# Reshaping a minibinder for a nuclear transport factor 2 family protein

The target is a nuclear transport factor 2 family protein from Rhabdothermincola.

Target sequence: MPGPAVVTSGSDPIPDERAIANLVFGLAEAIDDADLDRVEELFGEATFTLAGREPRAGGAAFRRVIEQGMRFHDGSPRTLHVVSNLVVEVGGDRTVALSRSVVSVLQAVPPAFGLQVVMAGRYHDRFVRDPAGGWRFAERMMFVDLVGNTSFHSTTRFDPK

Starting binder sequence: MPDWFRRILRIFFGLDADDLDDEEYESYQRLAYEARSDFYSERGSFDEDEDAFIAFLRKRLSR

The predicted pose of the binder on its target:
């Protein structure tokens, strides 16, 4: 797999807002696919913070958060991270961008656990444009706003909010 | 925590980030990150101008 995520290729560039949306949606997809190499690549050197806790720097650290904090059922988290209400704002000089979004985590682990939303929250993301012209994550701040039954998803307990 | 967040806590709330519990951390993180989003939207740029951000936040909180 290639190195850090590059949203733009040289032969077919896409608008900045779409490139940023593709980063946001691509990370959710990689997590649900349990493609941890891809998660690490996409996150690169970005900082991840779960609200209320200290930030963690780098894709390797984020990978460890997933490896230690998520439950896998025969190699799969059995989740869909549905990202919605995405707002993307690109700075006037096109070197920094922010996005805000809602994430709803759906899960089913039949027959023991029926399809339900196990948690929902908000991402506040920041992006920077690398010298090669592609966008990359710089920061993700995650707020967990709504908590259902996370017992099949998380190795730690979240209190209902 | 980022230096800008620690500055916000000290300047506007008289708080040390290291003394906050998880719920306090989350509350102030939400306030600060929402303000950052608003600042970027109003200015159209978030180009490392912490002084401008602090000035923006001072106006916002003085109500």
């Amino acid at each position: 797999m290639p190195g850090p995520a590059v949203v733009t290729s040289g032969s077919d560039p896409i608008p900045d807002e779409r490139a940023i949306a593709n980063l946001v949606f691509g990370l959710a997809e990689a997590i649900d696919d349990a493609d941890l190499d891809r998660v690490e690549e996409l996150f690169g050197e970005a900082t991840f913070t779960l609200a209320g806790r200290e930030p963690r720097a780098g894709g390797a650290a984020f990978r460890r958060v997933i490896e230690q904090g998520m439950r896998f059922h025969d190699g799969s988290p059995r989740t869909l991270h549905v990202v919605s209400n995405l707002v993307v704002e690109v700075g006037g000089d096109r070197t920094v961008a922010l996005s805000r979004s809602v994430v709803s985590v759906l899960q089913a682990v039949p027959p023991a656990f029926g399809l339900q939303v196990v948690m929902a929250g908000r991402y506040h993301d920041r992006f920077v444009r690398d010298p090669a012209g592609g966008w990359r994550f710089a920061e993700r701040m995650m707020f967990v706003d709504l908590v259902g039954n996370t017992s099949f998803h998380s190795t730690t307990r979240f209190d209902p909010k | 925590m980022p230096d800008w967040f620690r500055r916000i806590l000290r300047i506007f709330f008289g708080l040390d980030a290291d003394d906050l519990d998880d719920e306090e951390y989350e509350s102030y993180q939400r306030l600060a990150y929402e303000a950052r989003s608003d600042f970027y939207s109003e200015r159209g740029s978030f180009d490392e101008d912490e002084d401008a951000f602090i000035a923006f936040l001072r106006k916002r909180l003085s109500r």

None of these binders has been made or tested, and all structures and binding effects are computed predictions.

## The binder's second helix and the target's strands

The first candidate carries E26R, and predicted binding deteriorates relative to the starting design. On helix 2, binder E26 rests against target A51 and forms a salt bridge with target K161. Arginine would put a positive charge beside that lysine, which may be why the candidate cannot be placed reliably on the target.

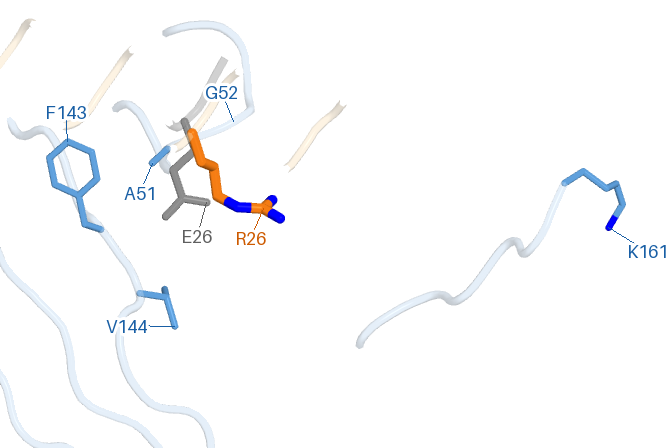
E26R near target A51, F143 and K161, with the old side chain in gray, the new one in orange and target residues in blue. The close-ups each come from a single predicted structure, whose polar contacts are dashed; some don't hold up in repeat predictions, and the text doesn't count them.

In mutant D22P+R30M, predicted binding is diminished compared with the start, which remains the current lead. Binder D22 only grazes target G52, but R30 lies on target F143 and pairs with D145, despite the target's positive R122 nearby. Methionine cannot keep that salt bridge, and proline could disturb the helix. No dependable pose emerges, and either mutation may be responsible.

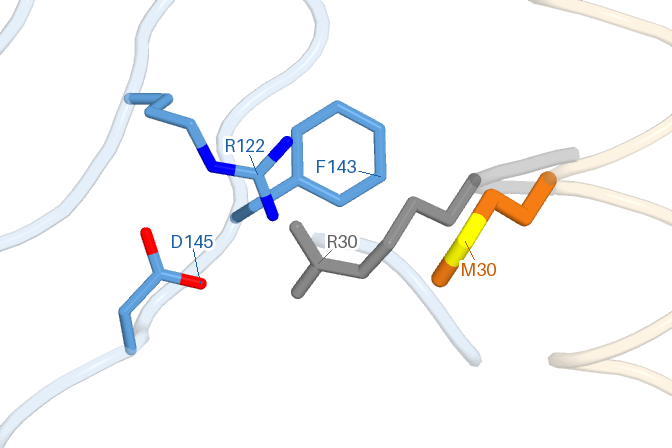
R30M beside target R122, F143 and D145.

The predicted affinity of Q29R+Y33G+Y40F+F46Y comes out far behind the current lead. Binder Q29 and Y33 both cover target M141 and F143, while hydrogen-bonding to the target's G52 backbone and E139, respectively. Farther along, binder Y40 meets target L98 and F46 skims target V96. The candidate's placement is uncertain. Of the four mutations I suspect Y33G most, since glycine removes the ring and favors helices poorly.

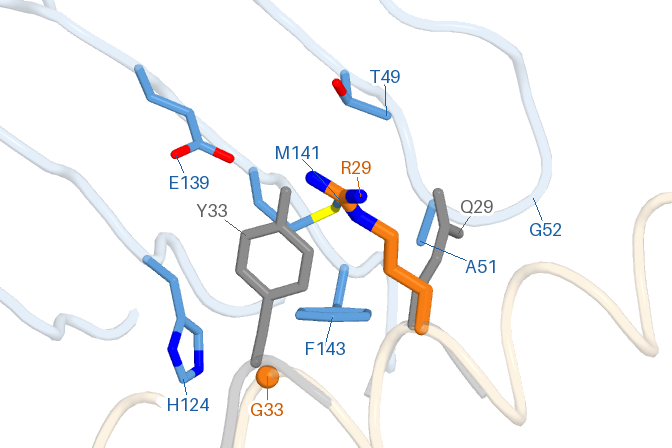
Q29R+Y33G laid onto the earlier design's pose, near target G52, E139, M141 and F143.

S37F versus the current lead gives a large predicted binding advantage to the candidate. The serine offers a hydrogen bond to target R100, whereas phenylalanine spreads over target V87, E89, L98, S99 and R100. The gain probably comes from burying this strand surface, including the aliphatic stems of its charged residues. Binder D38 also picks up a salt bridge to target R100, and binder S41 settles against target E89. S37F is carried forward.

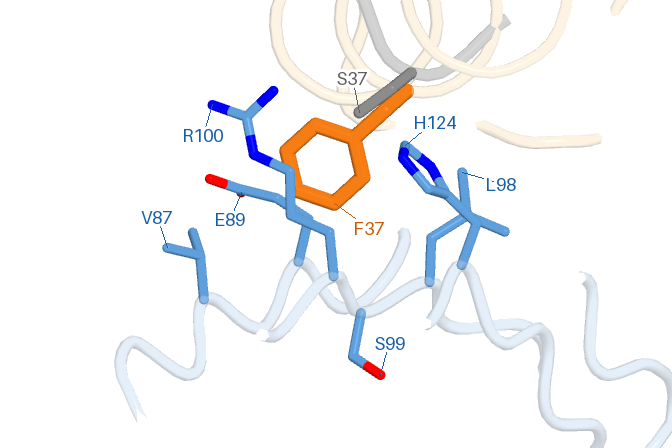
S37F among target V87, E89, L98, S99 and R100.

Set against this new lead, R30Y+Y33F+F37S+I54Y proves far inferior in modelled binding. The candidate, which has no well-defined pose, gives up the F37 ring, the R30 charge that pairs with target D145, and the Y33 hydroxyl that bonds to target E139. Binder I54, on helix 3, has no lasting target contact to lose. Undoing S37F is probably costly in itself.

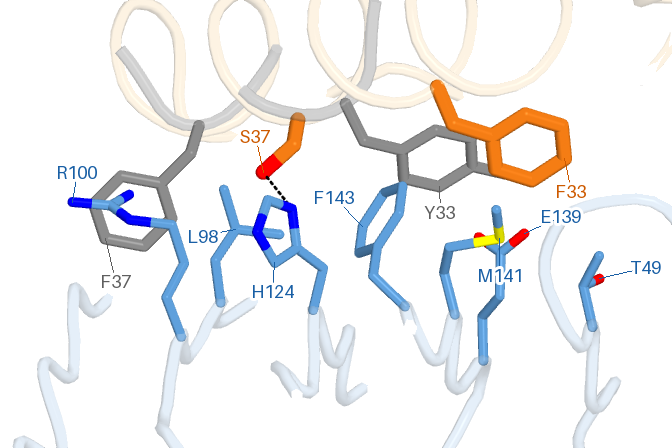
F37S+Y33F near target L98, R100, E139 and M141.

## The end of helix 2 and the following loop

With Y40V+R43H, predicted binding improves over the current lead. Valine keeps the tyrosine's contact with target L98, and binder position 43 makes no persistent contact as either arginine or histidine. Binder Y33 even loses its contact with target F143, so the contacts do not explain the gain. A large ring at position 40 is evidently dispensable, and both mutations are kept.

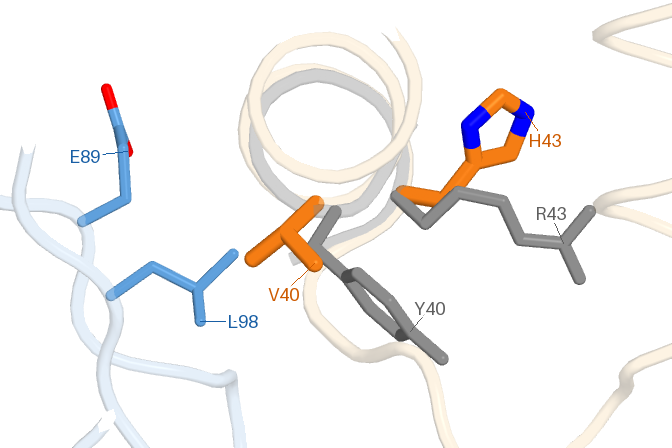
Y40V+R43H with target E89 and L98.

For mutant G44N, expected binding is greatly diminished relative to the current lead. In the loop after helix 2, binder G44 makes a backbone-to-backbone hydrogen bond with target G92. The asparagine instead engages target R122 and H124, with the binder sitting in a different pose. Glycine may permit a backbone shape or close approach that the original arrangement needs.

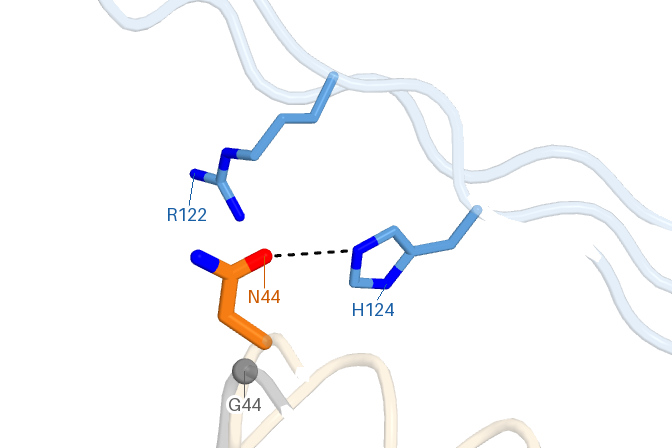
G44N near target R122 and H124, with the old binder laid onto the new pose.

## The target's G52–E54 loop and the neighboring strands

The computed affinity of Y25R+Y33V+F37S+S62R falls far behind the current lead. Binder Y25 lies along target G52, R53 and E54, while S62 has no regular partner. Y33V and F37S strip away both rings that the middle of helix 2 lays on the strands. That seems the likeliest cause, although the candidate yields no trustworthy pose to inspect.

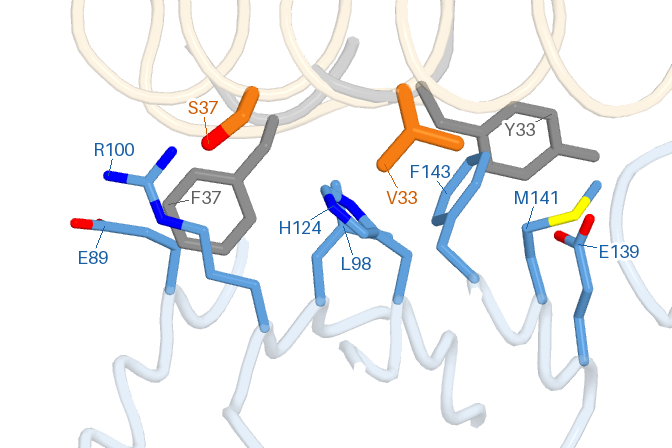
F37S+Y33V laid onto the earlier design's pose, near target L98, R100, E139 and M141.

Between D22N+Y25F and the current lead, predicted binding strongly favors the lead. Binder D22, which by now pairs with target R53, becomes a neutral asparagine that just brushes target G52. Without its hydroxyl, binder residue 25 loses the hydrogen bond to target E54 and touches only G52. The backbone of binder M1 also lets go of E54. Together, these losses suggest that this exposed loop wants polar partners.

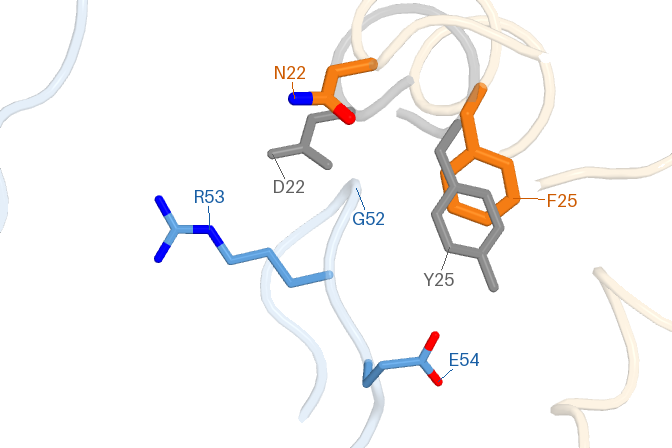
Y25F+D22N beside target G52, R53 and E54.

When R6K+Y25F+E26Q+Y33W is compared with the current lead, its predicted binding is inferior. Target E54 loses both a salt bridge from R6, on binder helix 1, and the hydrogen bond from Y25. Binder Q26 still touches target F143 but no longer pairs with K161. The tryptophan retains most of the tyrosine's contacts, including the bond to target E139, so the missing polar links are the more obvious suspects.

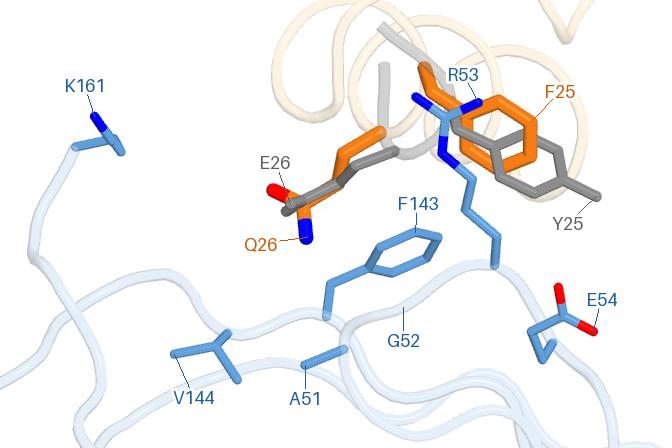
E26Q+Y25F near target R53, E54, F143 and K161.

The modelled effect of R36Y+D38R is much reduced binding relative to the current lead. Binder R36 leans on target L98 and pairs with E139, while binder D38 pairs with target R100. The mutations remove both charge pairs and would set an arginine against R100. That plausibly explains why no convincing pose is found, though the two effects cannot be separated.

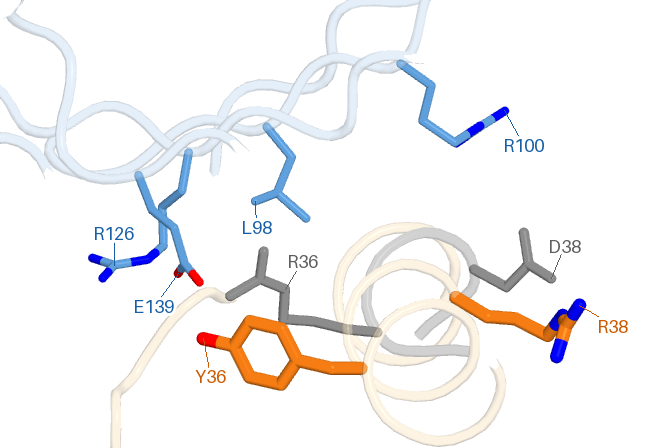
R36Y+D38R with target L98, R100, R126 and E139.

With L9V+D22E+Y25R+E34D, computed binding improves over the current lead. Binder R25 trades the tyrosine's hydrogen bond to target E54 for a salt bridge and also bonds to the target's G52 backbone. The shorter D34 hydrogen-bonds to target H124, which E34 scarcely reaches. Binder residue 22 gives up target R53 to rest on G52, M1 loses its contacts, and position 9 stays out of the interface. The new polar bonds probably outweigh the losses, but no single mutation can be credited. All four are carried forward.

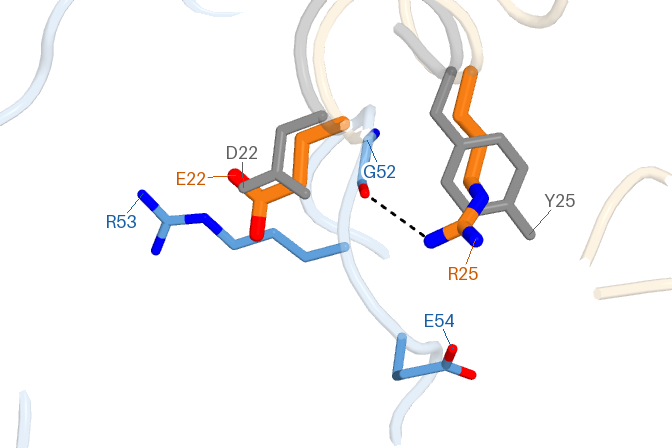
Y25R+D22E beside target G52, R53 and E54.

## Across the strand face and its margins

In mutant R30Q+F37L, predicted binding is sharply diminished against the updated lead. Glutamine lacks the charge that binder R30 offers target D145. Leucine is still hydrophobic, but it may be unable to span target V87, L98 and R100 as a flat ring does. The pose is too uncertain to tell which matters more.

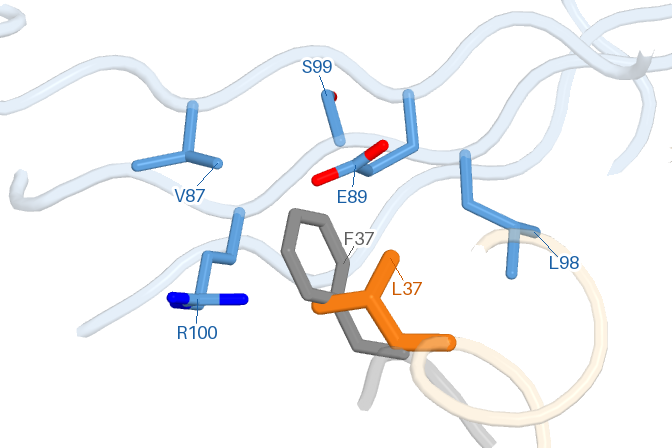
F37L among target V87, E89, L98, S99 and R100.

The expected affinity of R25M+E26L+Y33V+F37Y comes out far behind the current lead. Nonpolar side chains replace the binder's links from positions 25, 26 and 33 to target E54, K161 and E139, and no reliable pose remains. Tyrosine at position 37 keeps a ring and adds a hydroxyl, but its own effect is hidden among those losses.

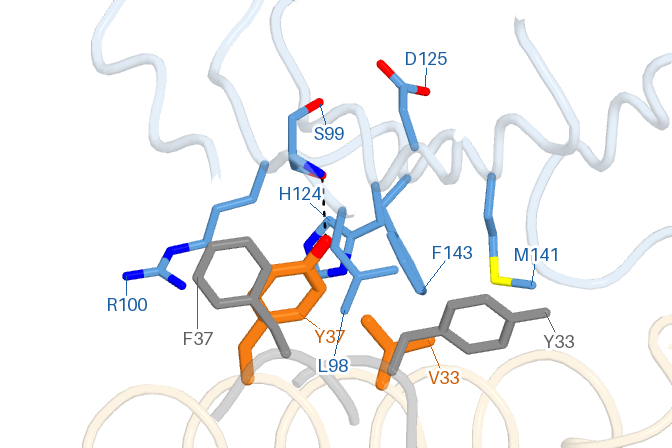
F37Y+Y33V near target L98, R100, H124 and M141.

D47P versus the current lead is a tie in predicted binding. Neither side chain at this binder loop position holds a target contact. The neighboring F46 gains contacts with target G91 and A97, with no evident benefit. The loop appears to tolerate proline here, but the mutation is not adopted.

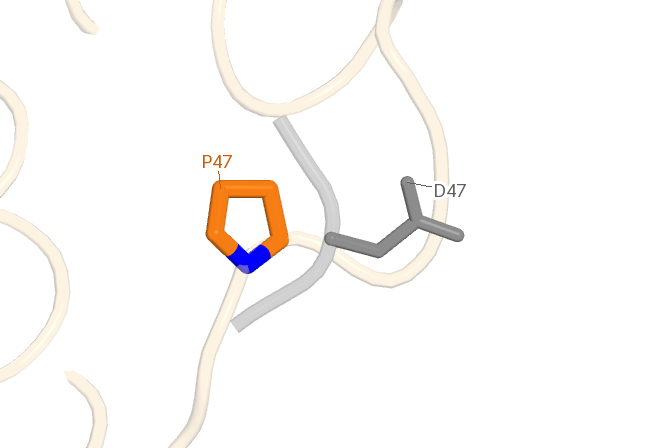
D47P, with no target residue close enough to be drawn.

Set against the current lead, E22D+D34E+F37T+H43R is far inferior in computed binding. Threonine touches target R100 and bonds to H124, but abandons the rest of the phenylalanine's footprint. Binder residue 34 loses its own bond to H124, and D38 loses its salt bridge to R100. Contacts at binder positions 22 and 43 are unchanged, which points to the strand face as the source of the loss.

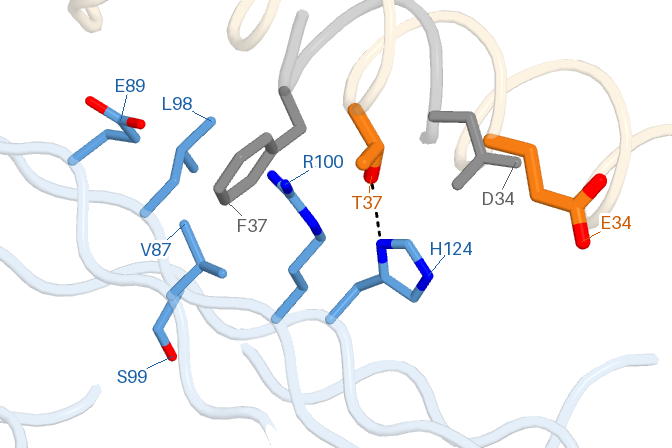
F37T+D34E near target V87, L98, R100 and H124.

The predicted effect of E23A+R30P+F37W+F46R is a large drop in binding from the current lead. Binder E23 has no stable partner, but proline at position 30 removes the bridge to target D145 and probably distorts helix 2. Binder F46, now nestled against target V96, L98 and R126, becomes an arginine that R126 could repel. With the placement unresolved, the tryptophan's fit cannot be judged.

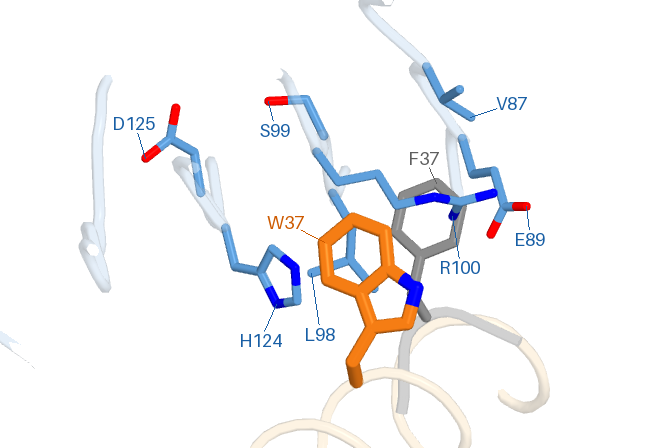
F37W near target V87, E89, L98, R100 and H124.

With E22N+E23Q+Q29W+F46W, modelled binding deteriorates steeply versus the current lead. Binder W29 still covers target M141 and F143, but bonds to H124 where the glutamine bonds to the G52 backbone. The pose shifts, and binder R25 loses its bonds to target G52 and E54, although binder E26 gains a bridge to target R122. Binder W46 keeps the phenylalanine's partners, while N22 and Q23 make little or no contact. Bulk at position 29 may be levering the helix off the target loop.

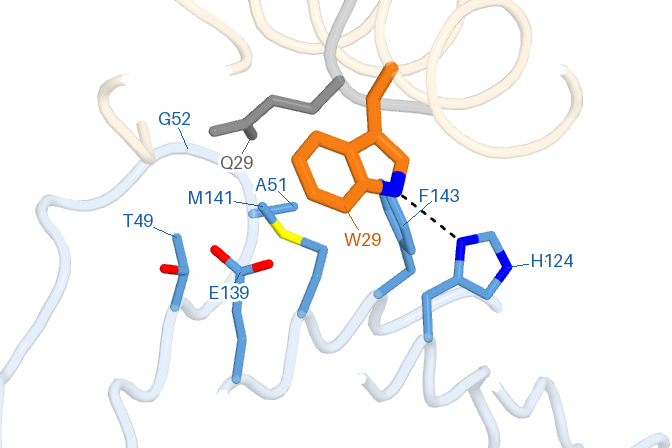
Q29W near target G52, H124, M141 and F143.

For mutant E22W+E26I+R30M+F37W, predicted binding is greatly diminished against the current lead. The packing looks generous: binder W22 reaches target K161, I26 and M30 lie on target F143, and W37 adds target V88 to the phenylalanine's footprint. Yet the salt bridges to target K161 and D145 disappear, along with binder R25's bridge to E54 and the contacts of binder Y33 and D34 with H124. Extra hydrophobic surface apparently does not pay for those losses.

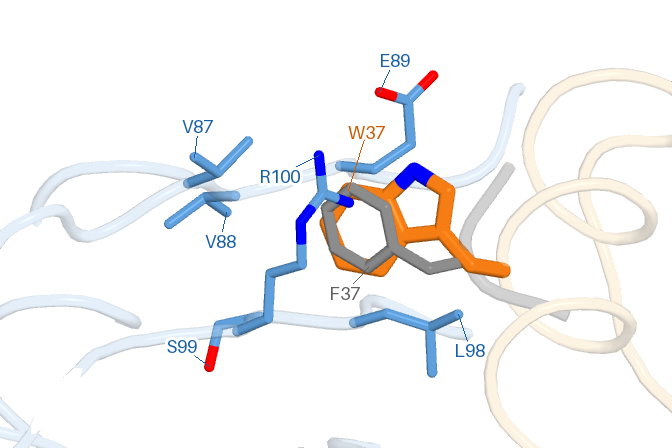
F37W among target V87, V88, E89, L98, S99 and R100.

## The whole interface

The best design is the starting binder with L9V+D22E+Y25R+E34D+S37F+Y40V+R43H. It is predicted to bind far better than the start, and its interface is modelled with confidence.

Final binder sequence: MPDWFRRIVRIFFGLDADDLDEEERESYQRLAYDARFDFVSEHGSFDEDEDAFIAFLRKRLSR

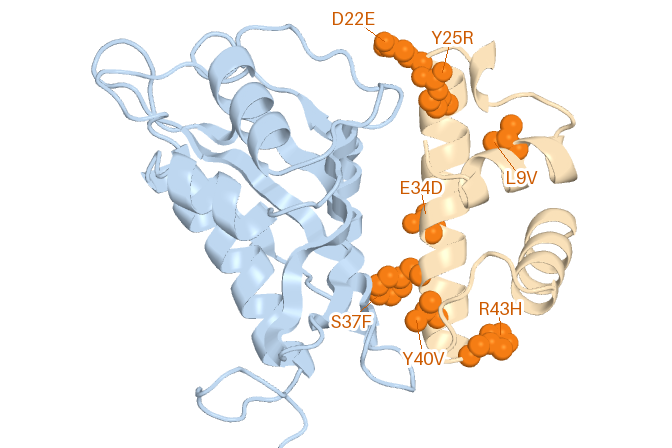
The whole final complex, with the target in pale blue, the binder in pale orange and side chains that differ from the start as orange spheres.

The predictions favor a helix laid across the target's strands, with phenylalanine at binder position 37 covering the patch around target V87, L98 and R100. This is the only gain traced to a single mutation. Every candidate that replaces F37 fares far worse, though always alongside other changes. Binder Q29 and Y33 combine packing on target M141 with hydrogen bonds, while a small V40 and the loop's F46 cover target L98. Glycine at position 44 lets the binder's backbone meet target G92.

Around that core, the predictions favor complementary charges: binder R25, E26, R30, R36 and D38 pair with target E54, K161, D145, E139 and R100, respectively, and binder D34 hydrogen-bonds to target H124. Most of this evidence comes from combined mutations, so the pattern is firmer than any one pair. The predictions argue against reversing those charges or trading them for hydrophobic bulk, shrinking the rings at positions 33 and 37, enlarging residue 29 or 44, and putting glycine or proline in the middle of the binding helix.